Antibody variants against a Staphylococcus pseudintermedius insulinase family protein

The target was an insulinase family protein from Staphylococcus pseudintermedius, possibly a single domain of it. Its sequence was: MKVTKLFYADLDQNLYNLFQNEIKVTYFNKSDSYINQIKAVVNIGGYQYQTGAAHFIEHLKFWKENNNLYDLMNYFGTIMNANTTEYETNFLLYCSKENTVSTLTNFTSYLLNHSYTIEEFNKEKKIILNEVKGYHSILVDENEKLEYVKKIIGDENQINDISKRYLENLSSICYQKRNS

The binder was an antibody Fv, with heavy and light chains each numbered sequentially, and it began as: VH: EVQLVESGPALVKPTQTLTLTCSFSGFSLSTSGVRVSWIRQPPGKALEWLALIFYFQSKDYITYSSSLKTRLTISKDTSKSQVVLTMTNMDPVDTATYYCARLGSRGPHYQNTFGLWGRGTLVTVSS VL: QPVLTQPPSASGTPGQRVTISCSGSSSDIEILGISWYQQVPGTAPKLLIYGNSYRPSGVPDRFSGSKSATSASLAISGLQSEDEADYYCAAQDLSNPNVWVFGGGTKLTVL

Predicted structure:
């Protein structure tokens, strides 16, 4: 992974760009703060491939060899959010300065993992299907948000049509370490 | 059905050590991502977080309230489906209802909330 | 150590809307997200809102959460007599996210 360091004197922070093909990792080391922010942007979004696929891959990125990234976050005391938009998948982490290298190293190893067990796949599929079933009770007053969510997440039939092998292949293309 | 039930003495004398047990069903502490906490509430007062225990990479990890750290010990007995809290040198100000709670399932924000609570057990510290 | 400040009491009449505030730092609101708990007298607390504005399954939609830069708010519309309870906001400590802090609580009275 190639690292580019930039210093923004008028913002009193250091920006570190890490590029790995379709993964752009930026982290900020602000001199007067005890925490660092890590932002990873991957050029895979809900409008680019089979409906629901990008969001499902986002869920799968929390798994590697039966270990869950949230458990790792809890161990390091790291706060994490992720989302899938029309054209990008974003990950945002907040961690201590002392844990930044370990957090970044382990986090990127999850993004670069493209193989999932059937148990991991089925567990995340169930979570996504439950989210879809809940939308009608939560989003009644916001039709625009409902249509947006349906295009990103997919409906029950679309999610059920997504295969594990398809997601693994798509992940290996979009979350590449380097071009082959 | 997932449940937590607290048990322990209703009355403790000052300076004694309190031992509380959280018995649970429907989940395992050996399951990765499962985290259990203790929280207390003095009568008529606010909730106060005490301790957390969870399993990660073949080890248990524990955090305590900084103000009570020297008085608290949390442990688990996976075979009995129990989490145990011990608090030394009890004082009348420690009179409270003690709750065990499980943190939410994995996910942004929700995993860091107390989604399931026991009904609590009142402990009175009095001569 | 974060400090979450709530008014000690609030009141309303049935059918009306009541808002309870929770003041904290911008980091508590923006990064951590505030959770809200309802405690009916004699019962254990129950999660109402997480991440400032999300409702867990089973919580009625008359409960809502919102935020501003340094404040989170719990709103209860269509106030009912069973809403008479204590309400607590909570957040993790950003410097140690395996530690939690609760606000002082707000006692809601339904008149």

The site on the target covered a helical stretch from Y70 to F76, the loops flanking it, and a neighbouring strand and loop surface that included Y34, I35, I79 and Y94. All structures and binding effects here came from computation rather than experiment. Each variant was built on and compared with the working design, the best one up to that point.

The first substitution was heavy F54→L, at a CDR-H2 ring that lay against target N74. Predicted binding was much weaker, and no reliable pose emerged. The starting arrangement may have depended on that ring for support.

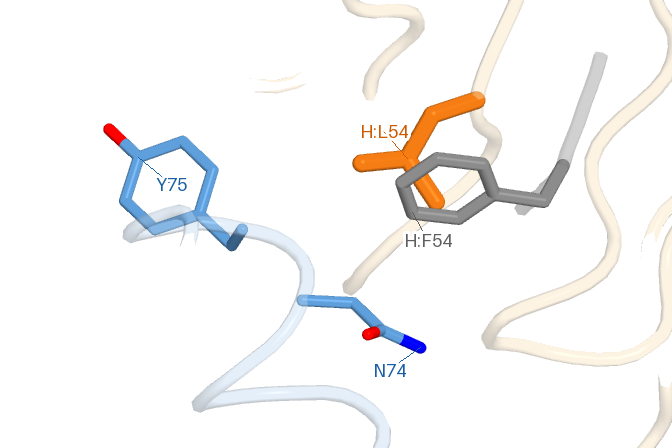
Heavy F54→L near target N74 and Y75, with the old side chain in gray, the new one in orange and target residues in blue. In every panel, a dashed line is a polar contact in that particular model; the text goes by what most predictions agree on, which may be fewer bonds.

Heavy F54→H was combined with heavy R106→T and H109→L. F54 met target N74, R106 contacted target N68 and Y70 and formed a salt bridge with D71, and H109 grazed target N81. This variant ranked far worse and could not be placed with confidence. Losing the charge pair was a plausible cause, though not separable from the other changes.

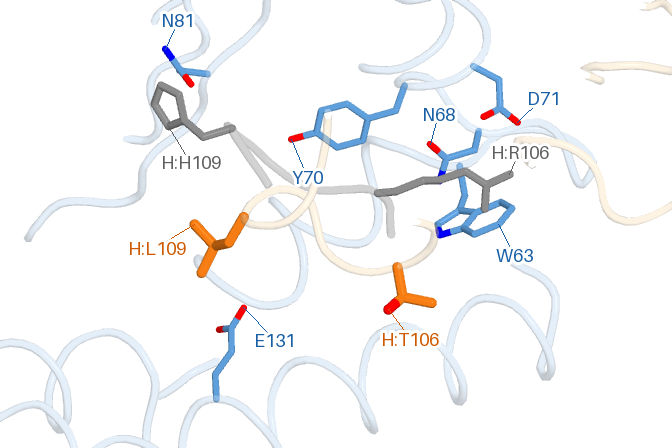
Heavy R106→T and H109→L, with target N68, Y70, D71 and N81.

Heavy R35→M came with heavy S105→G. R35 rested on target N74, while S105 had no lasting contact. The modelled interface improved greatly, and this became the working design. The pose shifted: M35 and heavy L52 settled against target Y75, the G105 backbone hydrogen-bonded to target N74, heavy S32 bonded to target N67, and heavy F54 moved from target N74 to D71. Uncharged methionine probably suited the tyrosine ring, and glycine may have let the loop approach, but neither was tested alone.

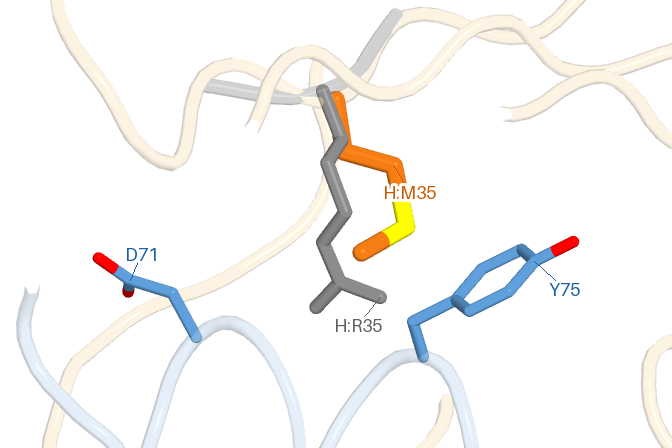
Heavy R35→M, with target D71 and Y75.

Heavy Y61→G removed a side chain that leaned on target Y75. The change was predicted to be very harmful, leaving no dependable pose. Glycine offered nothing to replace the contact between the tyrosines and may also have loosened CDR-H2.

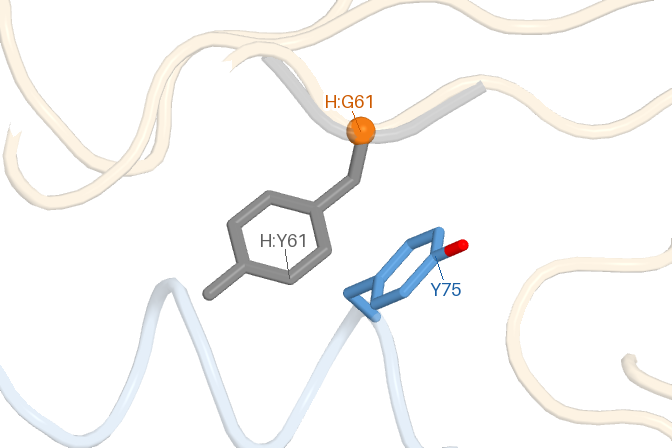
Heavy Y61→G beside target Y75.

In CDR-L3, light S95→Y and N98→S altered residues that touched target Y34 and Y75, respectively. The variant ranked worse. Both new side chains kept the same partners, while light I31 replaced light L32 against target I35 and Y94. These contacts did not clearly explain the decline.

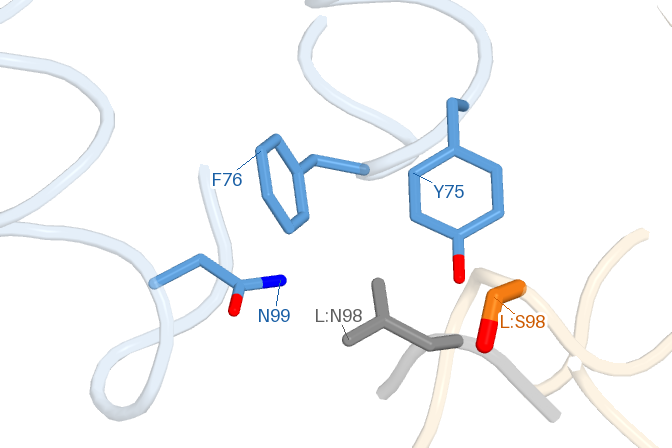
Light N98→S, with target Y75, F76 and N99.

Heavy R106→H changed the arginine that lay along target N68 and paired with D71, close to the like charge of target K123. Predicted binding was weaker. Histidine kept the N68 contact but lost D71, and light L32 also came away from the target. Being shorter and mostly neutral, histidine was probably unable to sustain the salt bridge.

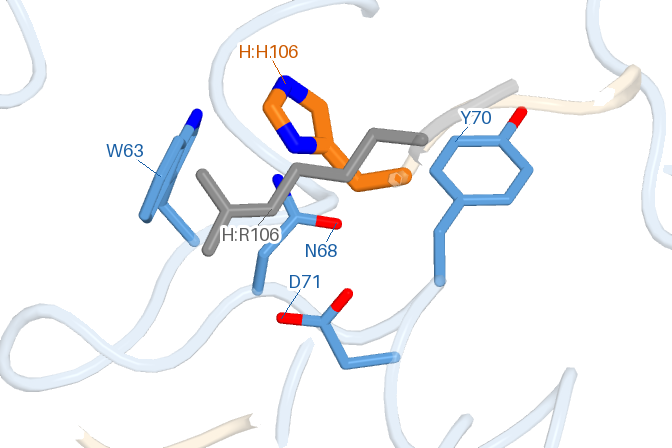
Heavy R106→H, with target N68, Y70 and D71.

Heavy G105→S restored the original serine, alongside light L94→W. The G105 backbone had bonded to target N74, and L94 had touched target I35 and S96. The modelled interface deteriorated. S105 kept the backbone bond and added a hydrogen bond to target D71, and W94 extended to target Y34, G77 and C95. However, heavy R106 lost its salt bridge, which may have outweighed those gains.

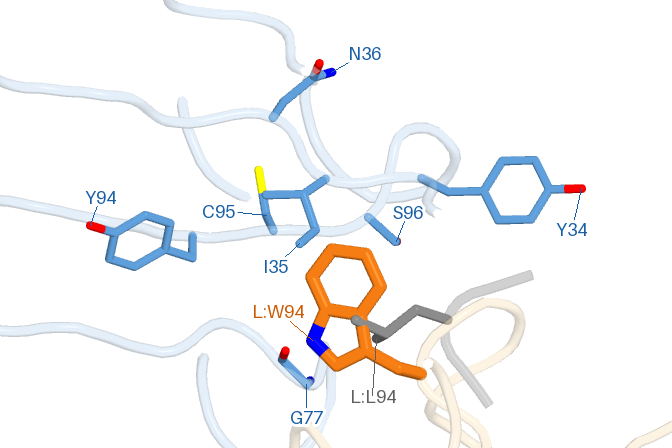
Light L94→W, with target Y34, I35, G77, C95 and S96.

Heavy G107→S was paired with light Q92→R. G107 only brushed target Y70, whereas Q92 hydrogen-bonded to the target backbone at Y75 and G77. Together they were predicted to be harmless but no help, and were not kept. S107 found no stable partner, and R92 bonded to the target backbone at N74 and Y75. Gains and losses elsewhere apparently balanced.

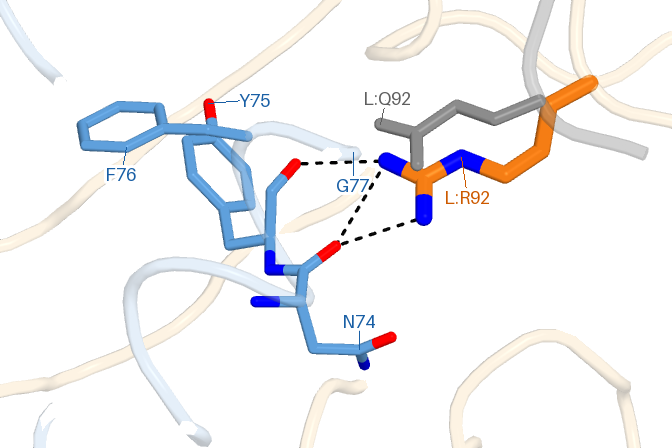
Light Q92→R, with target N74, Y75, F76 and G77.

Heavy G107→F put a large ring at the same glycine on the edge of target Y70. It ranked far worse. The pose moved, F107 made no persistent contact, heavy G105 lost its bond to target N74, and heavy R106 no longer lay against target N68 and D71. As serine had been tolerated in the previous pair, bulk was the likelier problem.

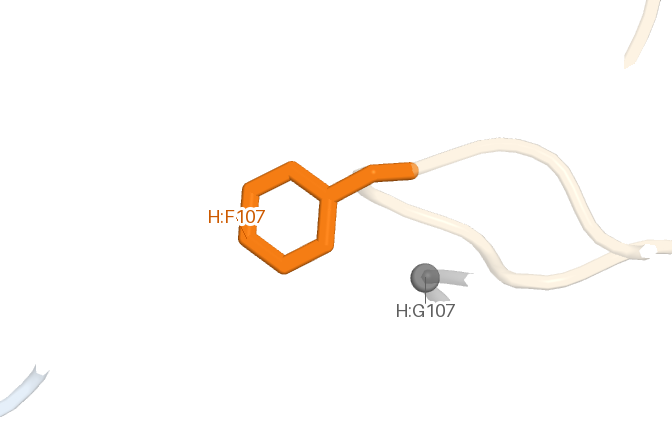
Heavy G107→F, with no target residue near enough to draw.

Light S27→K added a charge at a CDR-L1 position with no regular target contact. Predicted binding was essentially unchanged, so serine stayed. The lysine also remained clear of the target, presumably in solvent.

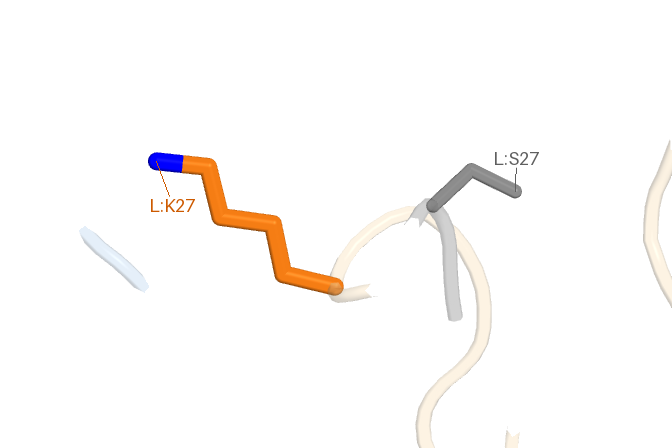
Light S27→K, with no target residue within drawing range.

Heavy Y61→A cut the tyrosine facing target Y75 down to a methyl group. Predicted binding was far weaker, with no trustworthy placement. Since alanine is less flexible than glycine yet fared similarly, the missing side chain seemed to matter more than loop mobility.

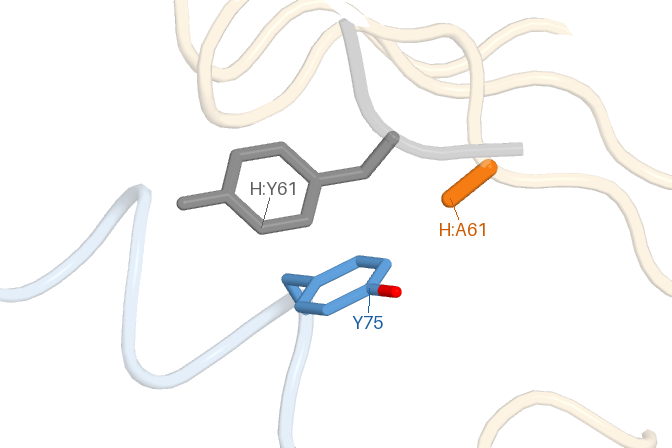
Heavy Y61→A beside target Y75.

Light P97→G replaced a proline that sat against target S96, E98 and N99. The variant ranked about level and was set aside. Glycine only skimmed E98, while heavy-chain contacts rearranged, with Y61 reaching target L72 and F76. The proline's contacts therefore looked dispensable.

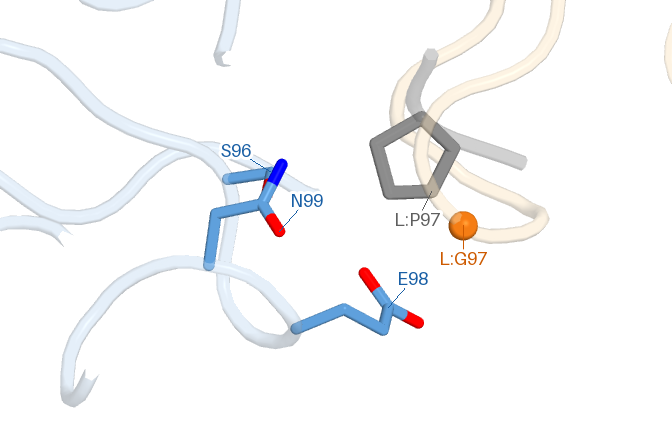
Light P97→G, with target S96, E98 and N99.

Heavy S32→N, R106→K and G107→A were made together. S32 hydrogen-bonded to target N67, R106 held the salt bridge to target D71, and G107 just reached target Y70. The combination was predicted to be very harmful, and its pose was uncertain. Keeping a positive charge was not enough here, although the loss could not be assigned to lysine alone.

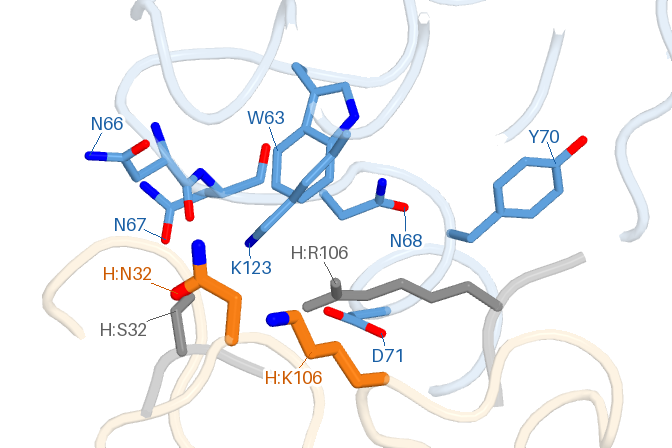
Heavy R106→K and S32→N, with target N67, N68, Y70, D71 and K123.

Light L94→P changed the leucine lying on target I35 and S96. Predicted binding was stronger, and the variant became the working design. P94 nestled against target Y34 and I35, light D28 gained a hydrogen bond to target S33, and heavy M35 reached target N74, although light L32 left target I79 and Y94. Proline may have stiffened CDR-L3 while presenting a compact nonpolar surface.

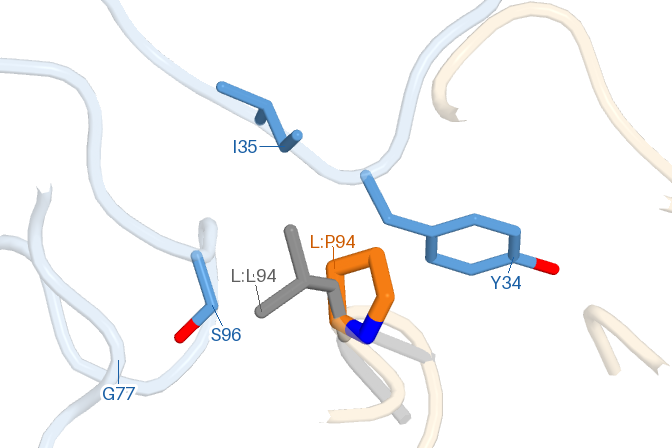
Light L94→P, with target Y34, I35, G77 and S96.

Heavy F54→L was tried again, with heavy Y110→E and light G33→Y. F54 now lay across target D71, L72 and Y75, while Y110 and G33 made only glancing contact with target N74 and I79, respectively. The modelled interface improved, and all three were kept. L54 retained L72 and Y75, Y33 covered I79, and E110 had no consistent partner. Heavy Y61 also reached target L72, and the heavy I62 backbone bonded to target Y75. Leucine may have suited these greasy neighbours better than the polar N74 faced in the starting pose, but no substitution could be credited individually.

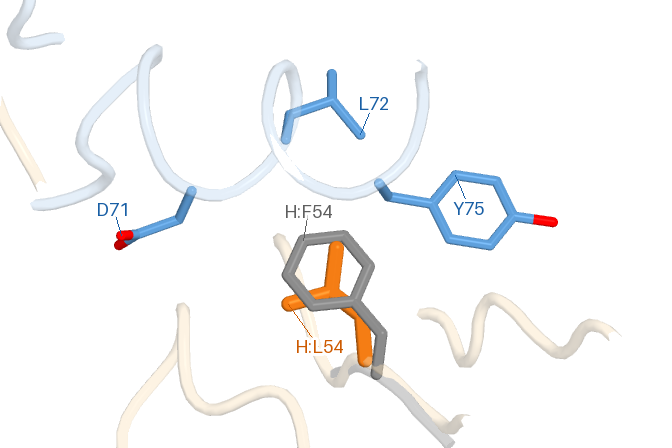
Heavy F54→L, with target D71, L72 and Y75.

That variant was the best overall and ranked far better than the start, with a confidently predicted interface. It carried heavy R35→M, F54→L, S105→G and Y110→E, plus light G33→Y and L94→P: VH: EVQLVESGPALVKPTQTLTLTCSFSGFSLSTSGVMVSWIRQPPGKALEWLALILYFQSKDYITYSSSLKTRLTISKDTSKSQVVLTMTNMDPVDTATYYCARLGGRGPHEQNTFGLWGRGTLVTVSS VL: QPVLTQPPSASGTPGQRVTISCSGSSSDIEILYISWYQQVPGTAPKLLIYGNSYRPSGVPDRFSGSKSATSASLAISGLQSEDEADYYCAAQDPSNPNVWVFGGGTKLTVL

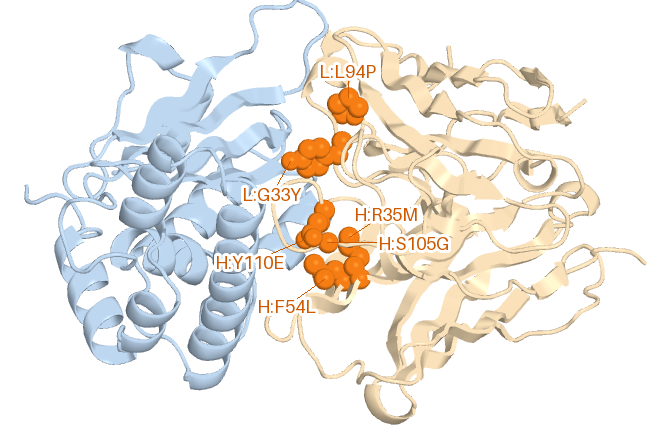
The final complex, with the target in pale blue, the binder in pale orange and side chains differing from the start as orange spheres.

The predictions favored a nonpolar and aromatic cluster around target L72 and Y75, supplied by heavy M35, L52, L54, F56 and Y61, with a large side chain at heavy 61 especially important. Along the polar part of the helix, they favored arginine at heavy 106 to pair with target D71, and hydrogen bonds to target N74 from heavy Q111 and the backbones of heavy G105 and N112. On the neighbouring surface, the best design placed compact light P94 on target I35, aromatic light Y33 on target I79, and polar light D28 by target S33.

The changes to avoid, by these predictions, were truncating heavy Y61, replacing heavy R106 and putting bulk at heavy 107. Extra contacts, such as those of light W94, did not guarantee a better rank, and light 27 and 97 showed little preference among the residues tried. Heavy 54 depended on context, so a substitution that ranked poorly in one pose could merit retesting once its surroundings had changed.